Biochemist: What surface does this minibinder cover on its target, the YbaK/aminoacyl-tRNA synthetase-associated domain-containing protein from Mesorhizobium?

Structural biologist: It starts on a patch rich in lysine and arginine, with a tyrosine and some nonpolar side chains among them. All structures and binding effects here are computed, and only experiments could confirm them.

Biochemist: The target sequence is MSPLVKEFLETAGAVFSVHNHAPLISFDDAREILPHDPEDMVKGLTFSHSDGGLAIVALRAKDKADYKKIADALGMRRADLKMAEPADVARKVDMEIGGIVPLPINGTRVLIDRAVLERDEIVCGTGRNTATLVISRDEWLRAAQGEIGDFSKQA

The starting binder is QEEFLTEENLEQVAEFFRETYSDEAFDEAVEEVFSDYDEDTPISIERARDEIYDAYRQIEREDKIFV

In silico complex, binder last:
Amino acid sequence: MSPLVKEFLETAGAVFSVHNHAPLISFDDAREILPHDPEDMVKGLTFSHSDGGLAIVALRAKDKADYKKIADALGMRRADLKMAEPADVARKVDMEIGGIVPLPINGTRVLIDRAVLERDEIVCGTGRNTATLVISRDEWLRAAQGEIGDFSKQA
Amino acid sequence: QEEFLTEENLEQVAEFFRETYSDEAFDEAVEEVFSDYDEDTPISIERARDEIYDAYRQIEREDKIFV
């Protein structure tokens, strides 16, 4: 677990649990190894914002991102939307790819897909691909203070 | 030799890209770029290809940033 993520959640007074495991990279691996409901799994897509900061878009892991809607919310053209480089993510929020957690650490902007709110519990990253966070949706929402919108492709 | 997307060739060019790569993420990238076609601001087929590859890389990376 990232020490920066842990400090952020504890400072917010959040109640959470952490599950340690071997490195996980894909959603398919997580479904096989983790004891948690795949429907509760949330991924964080991290983009470079035009102002030089980061934006993390939280979606259900099973859902596909709508990059046009994301770009619109960020005030960018789709062609100009860029995923953040791993080195920038590590430097700015102390997170590894595969372990992103959608929290507004160091002024990071958080966008929340409305479908995530249909679950009562959230299963997500900890900043490391060797540990998984379990937190109630309401605890996470209070800590994330994110902008709610529609960022997934409609099934 | 610079060729542009046109209303007449749009479907044929899209089909060419889909047939070149049998990949769901690549097909998704093609759909994204070609759905933005604007007769008033045409782009070259070469630029459309570059935009497709950029979108494809983003869609492909989406699967690597899970939990």

Each variant edits the current lead, initially this binder, and is compared with it. What do E32F and I59E do?

Structural biologist: Their predicted effect is negative, so the start stays. Glu32, in the binder's second helix, forms a salt bridge with target Arg78, and Ile59, in the third, rests against target Tyr67. The variant cannot be placed reliably, perhaps because it loses a charge pair and puts a charge into a nonpolar contact.

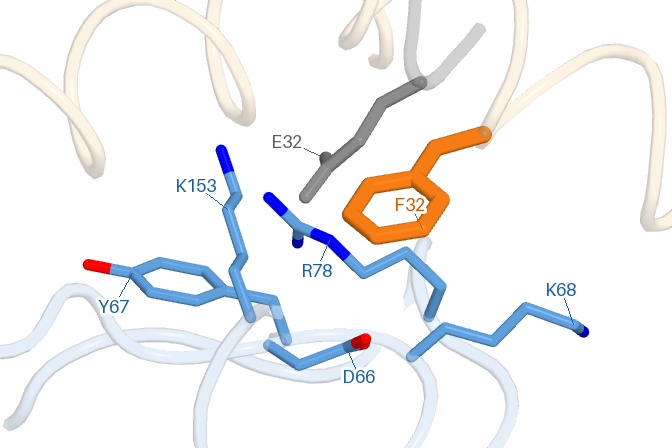
E32F near target Lys68, Arg78 and Lys153, with the old side chain gray, the new one orange and target residues blue. Only one of the repeated predictions is pictured each time, with dashes for its possible hydrogen bonds; some don't hold up in repeat predictions, and the text doesn't count them.

Biochemist: And E32R with A55E?

Structural biologist: Negative again in the prediction, with no dependable placement. Arginine at binder position 32 would face its own charge on target Arg78, which the binder's third-helix Ala55 only grazes. Either edit could be responsible.

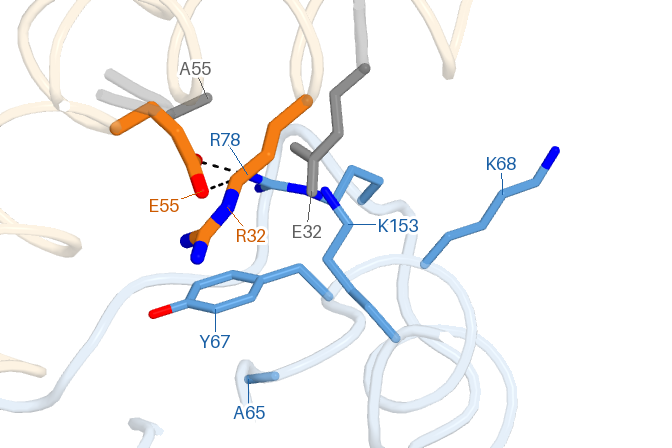
E32R and A55E with target Tyr67, Lys68 and Arg78.

Biochemist: What about V33I and V67F?

Structural biologist: The predicted effect is positive, and this becomes the current lead. Binder Val33 has no lasting contact, whereas isoleucine reaches target Ala79. At the binder's tail, Val67 merely brushes target Gly98 and Gly99. Phenylalanine nestles against target Val42, Gly99, Val123, Cys124, Gly125 and Thr132, with a backbone hydrogen bond to Gly99. Burying more nonpolar surface probably helps, though the edits share the credit.

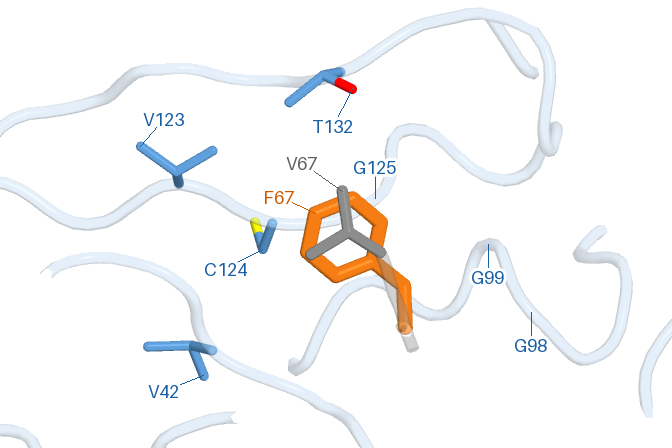
V67F among target Val42, Gly99, Val123, Cys124 and Thr132.

Biochemist: How do S35R and Q58R fare?

Structural biologist: They have a strongly negative predicted effect. In the lead, binder Ser35 hydrogen-bonds to target Lys68. Binder Gln58 lies against target Tyr67 and Met83 and hydrogen-bonds to Tyr67, Arg78 and the Leu81 backbone. The variant's position is uncertain, but long cationic side chains seem ill suited to this basic patch.

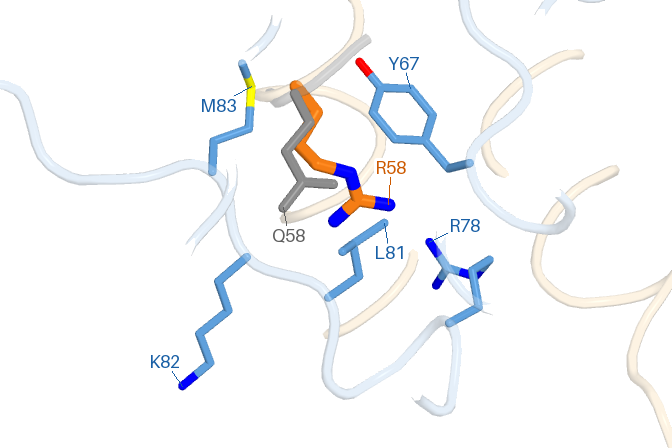
Q58R with target Tyr67, Arg78, Leu81 and Met83.

Biochemist: Suppose the edits are A55T and E62F.

Structural biologist: The prediction is sharply negative, without a trustworthy complex. Binder Glu62, in the third helix, lies among target Lys43, Leu45, Lys64 and Ala65, pairing with Lys43 and hydrogen-bonding to Tyr67 and the Ala65 backbone. Phenylalanine cannot supply those polar bonds. Threonine also adds bulk near target Arg78.

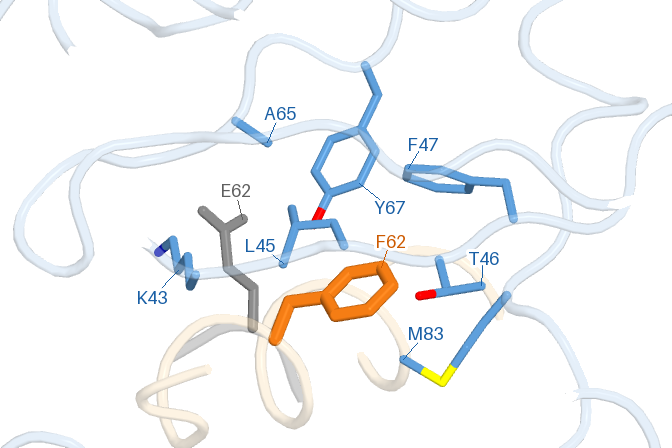
E62F with target Lys43, Leu45, Ala65 and Tyr67.

Biochemist: What happens with E28K and A55V?

Structural biologist: A large negative effect is predicted, and the binding arrangement is unresolved. Binder Glu28 and Ala55 only skim target Lys153 and Arg78, respectively, so lost contacts explain little. Repulsion from the new lysine or crowding by valine might contribute.

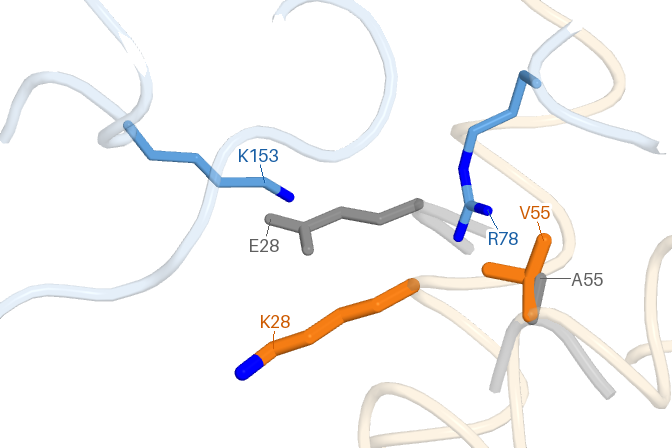
E28K and A55V with target Arg78 and Lys153.

Biochemist: And A25D, D36E and T41R together?

Structural biologist: Their predicted effect is positive, and all are carried forward. In the binder's second helix, Asp25 pairs with target Lys64, where alanine had no steady partner. Binder Asp36 hydrogen-bonds to the target's Arg78 backbone; the longer glutamate keeps that, adds the Ala79 backbone and forms a salt bridge with Arg77. Binder loop residue Arg41 brings a like charge near target Arg77, where threonine made no lasting contact, so the acids are the likelier contributors.

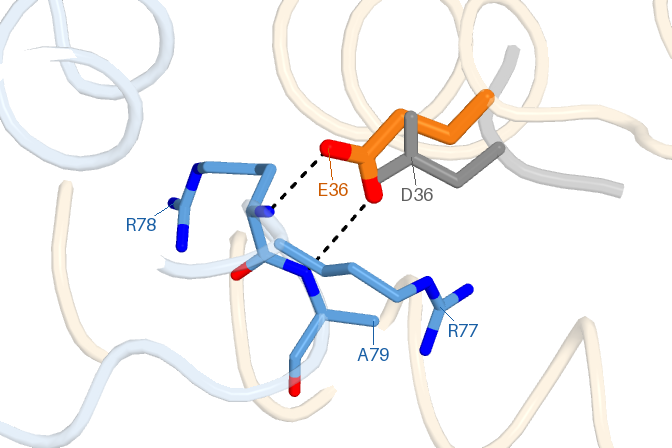
D36E beside target Arg77, Arg78 and Ala79.

Biochemist: What do D25E and F67Y give?

Structural biologist: A heavily negative predicted effect. Binder Phe67 now sits in a pocket that includes target Leu34, Met41 and Val123, with a backbone hydrogen bond to Ile100. Tyrosine's hydroxyl may be hard to bury there, and lengthening binder Asp25 could disturb its bridge to target Lys64. No reliable complex emerges to settle it.

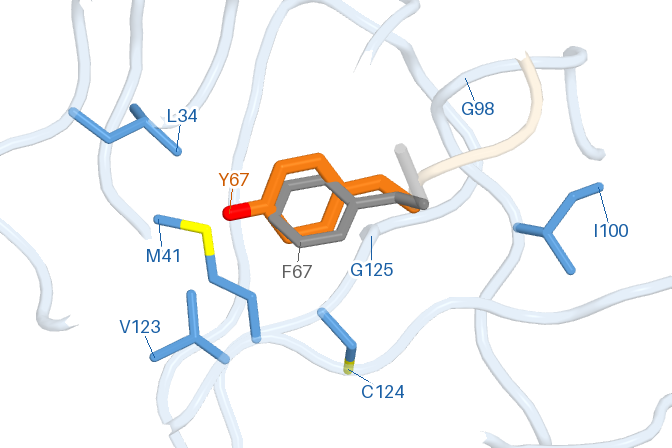
F67Y with target Leu34, Met41, Ile100 and Val123.

Biochemist: And F67Y paired with E36W?

Structural biologist: Also strongly negative in the prediction, with the placement again in doubt. Tryptophan gives up the charge that binder Glu36 offers target Arg77. The recurring tyrosine is suspect, but it never appears alone.

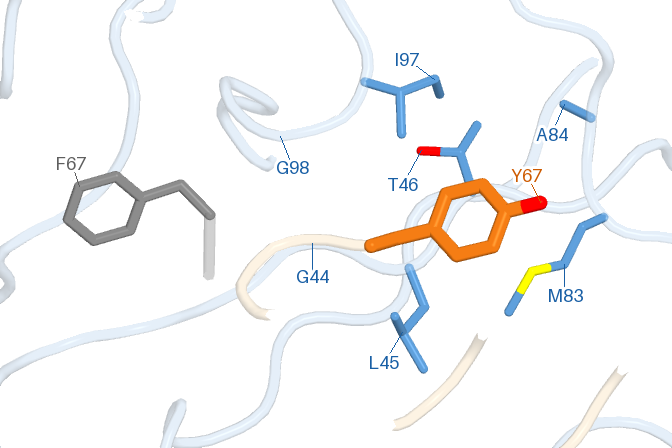
F67Y, with the variant laid onto the earlier design's pose, near target Leu45, Met83 and Ile97.

Biochemist: How about E51I, R57K and I65G?

Structural biologist: The predicted effect is very negative. Binder position 51 touches target Ala79 before and after, and position 57 has no steady partner either way. Ile65, in the binder's tail, leans on target Leu45 and Ile97, while glycine just brushes target Ser26 and Phe27. Losing that nonpolar contact and loosening the tail is the likeliest cost.

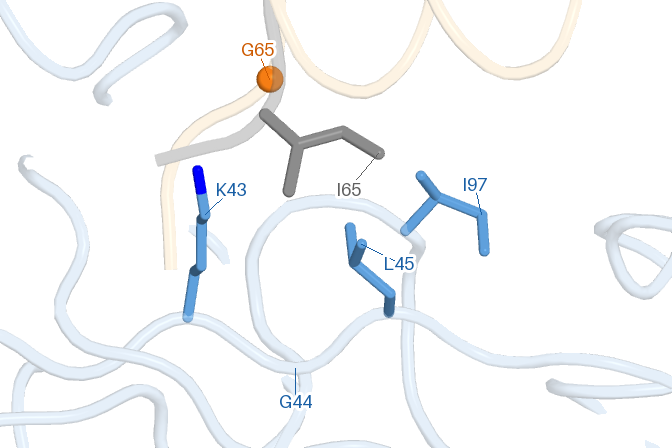
I65G with target Lys43, Leu45 and Ile97.

Biochemist: What comes of F26K and E32D?

Structural biologist: The prediction is positive, making this the current lead. Binder position 26 stays out of steady contact. Binder Asp32 still lies against target Lys68 and Arg78 but loses glutamate's salt bridges to Arg78 and Lys153. Meanwhile binder Asp25 picks up target Lys153, and binder Glu36 gains target Lys68. With other bridges lost too, the contacts don't clearly explain the gain.

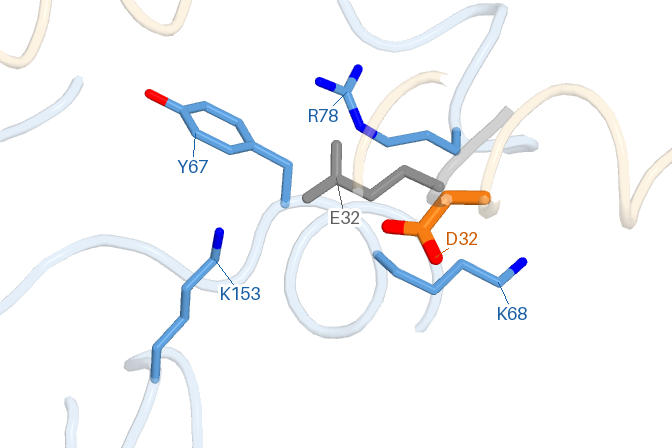
E32D with target Lys68, Arg78 and Lys153.

Biochemist: And D27L with F66Y?

Structural biologist: Here the predicted effect is negative. Neither residue at binder position 27 holds a target contact. Binder Phe66 touches target Phe27, Ala30, Met41 and Ala61. Tyrosine keeps Phe27 and Ala30 and adds Ser26 and a backbone hydrogen bond to target Ile25, but leaves Met41 and Ala61. Binder Asp25 also loses target Lys153, so the cause is unclear.

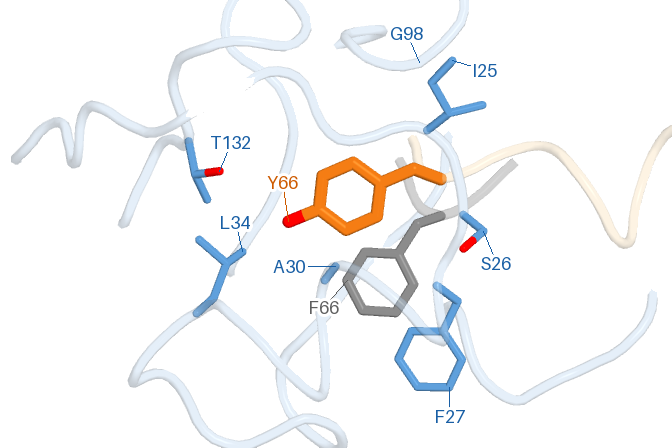
F66Y beside target Ile25, Ser26, Phe27 and Ala30.

Biochemist: What if we take E36M and E62S?

Structural biologist: That is predicted to have a large negative effect, with no credible placement. Methionine cannot replace binder Glu36's bridges to target Lys68 and Arg77, and serine lacks the reach and charge that binder Glu62 brings to target Lys43. Both losses plausibly matter.

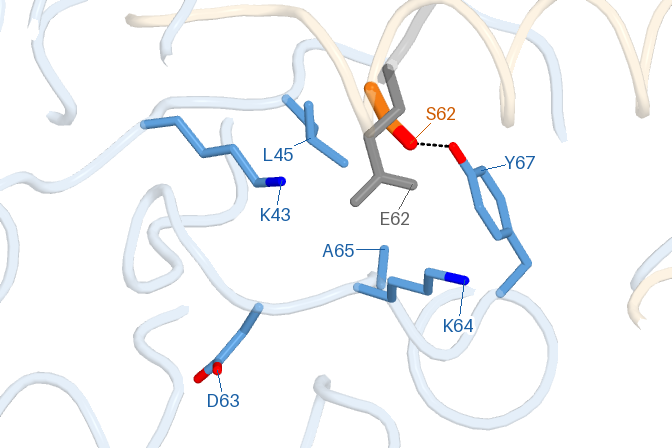
E62S with target Lys43, Leu45, Ala65 and Tyr67.

Biochemist: What about E39P and E51I?

Structural biologist: The predicted effect is positive, and both enter the current lead. Binder position 39 has no steady target contact, though proline may stiffen its loop. Binder Glu51, in the third helix, pairs with target Arg77 but also sits near target Asp80. Isoleucine drops both the attraction and the repulsion while still touching target Ala79. Its presence here suggests that the earlier setback with E51I owed more to the accompanying edits.

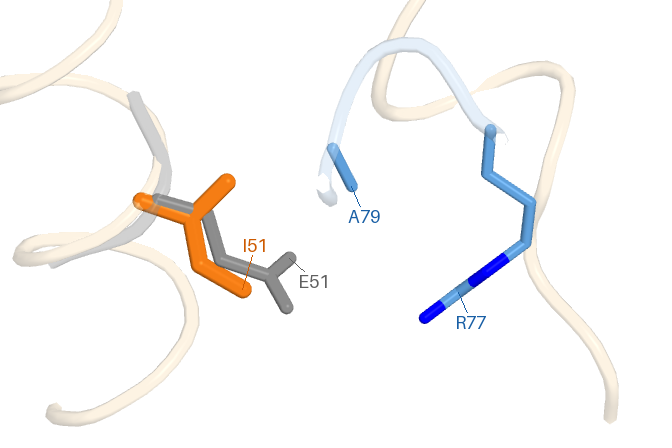
E51I with target Arg77 and Ala79.

Biochemist: And E36P with A55D?

Structural biologist: Strongly negative, by prediction, and the complex is poorly defined. Proline removes binder Glu36's salt bridges and may distort the second helix. Aspartate enlarges binder Ala55 beside target Arg78. Every variant replacing that alanine has lost ground, though always alongside another edit.

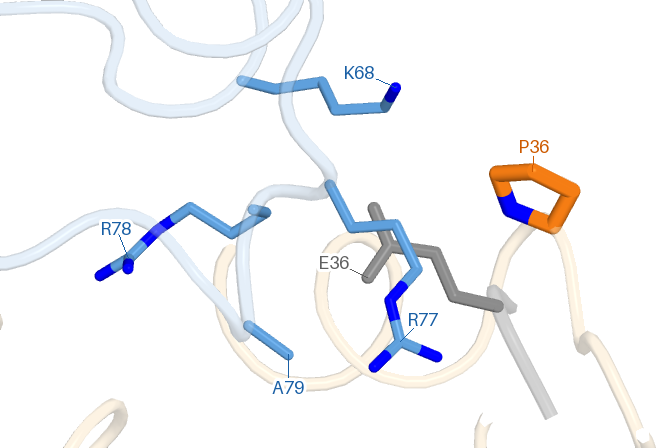
E36P with target Lys68, Arg77, Arg78 and Ala79.

Biochemist: How do E28L and F66L compare?

Structural biologist: Their predicted effect is about neutral, so the lead stays. Leucine at binder position 28 gives up both a bridge to target Lys153 and a repulsion from target Asp66. Binder Leu66 keeps target Phe27 and Ala30, adding Leu24, Ser26 and a backbone hydrogen bond to Ile25. However, binder Ile65 leaves target Leu45, and binder Phe67 leaves target Leu34. Gains and losses may cancel.

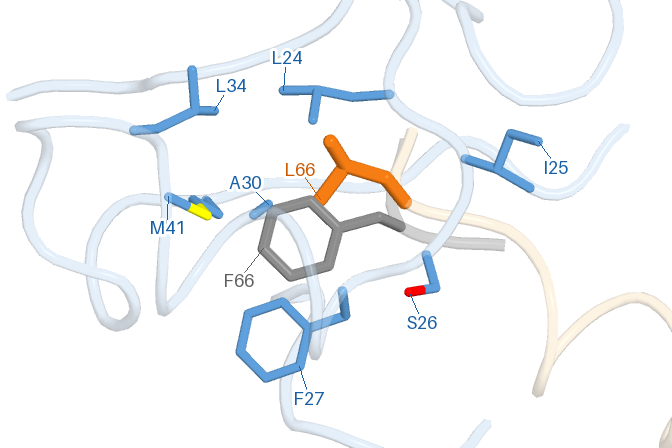
F66L among target Leu24, Ile25, Ser26, Phe27 and Ala30.

Biochemist: What do D32L, K64R and F66M do?

Structural biologist: The predicted effect is severely negative. Binder Leu32 loses aspartate's contacts with target Lys68 and Arg78. Binder Arg64 grazes target Ile25 and Ser26, where lysine had no steady contact. Binder Met66 makes the same contacts as Leu66 did, which points tentatively to the lost acid, especially as binder Asp25 and Glu36 also shed interactions.

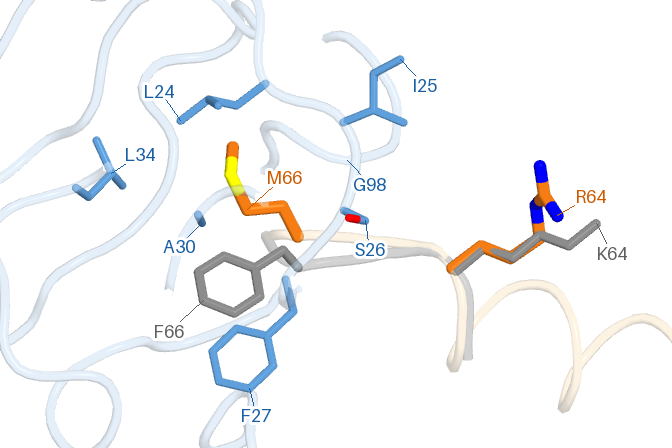
F66M and K64R with target Leu24, Ile25, Ser26 and Phe27.

Biochemist: Which design is best overall?

Structural biologist: The one combining A25D, F26K, E32D, V33I, D36E, E39P, T41R, E51I and V67F. Its predicted effect relative to the start is strongly positive, and its interface is modelled with confidence.

Its sequence is QEEFLTEENLEQVAEFFRETYSDEDKDEAVEDIFSEYDPDRPISIERARDIIYDAYRQIEREDKIFF

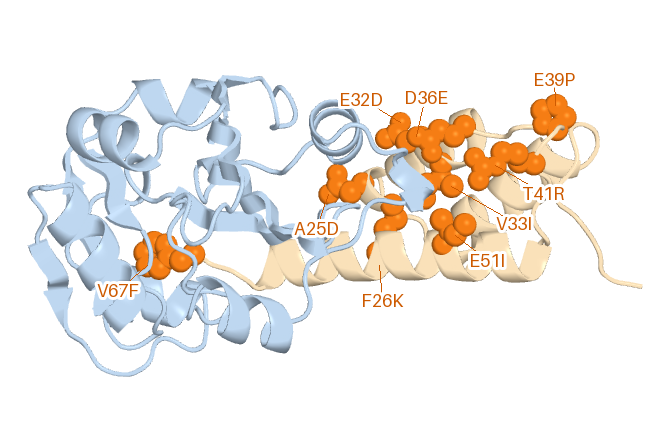
The whole final complex, with the target pale blue, the binder pale orange and side chains that differ from the start as orange spheres.

Biochemist: So what does this target want from a binder?

Structural biologist: The predictions favor an acidic second helix facing the target's basic residues: binder Asp25 toward Lys64 and Lys153, Asp32 toward Lys68 and Arg78, and Glu36 toward Lys68 and Arg77. In the third helix, they favor keeping Gln58 and Glu62, which hydrogen-bond around target Tyr67, with Glu62 also pairing with target Lys43.

Nonpolar side chains supply the rest: binder Ile33 and Ile51 against target Ala79, Ile59 against target Tyr67, Ile65 against target Leu45, Phe66 or perhaps leucine against target Phe27, and Phe67 in the pocket by target Val123.

The predictions disfavor removing the acids at binder positions 32, 36 and 62, adding positive charge at 28, 35 or 58, enlarging Ala55, placing glycine at 65, or using tyrosine at 66 or 67. Since every variant combines edits, each single-position preference remains an inference.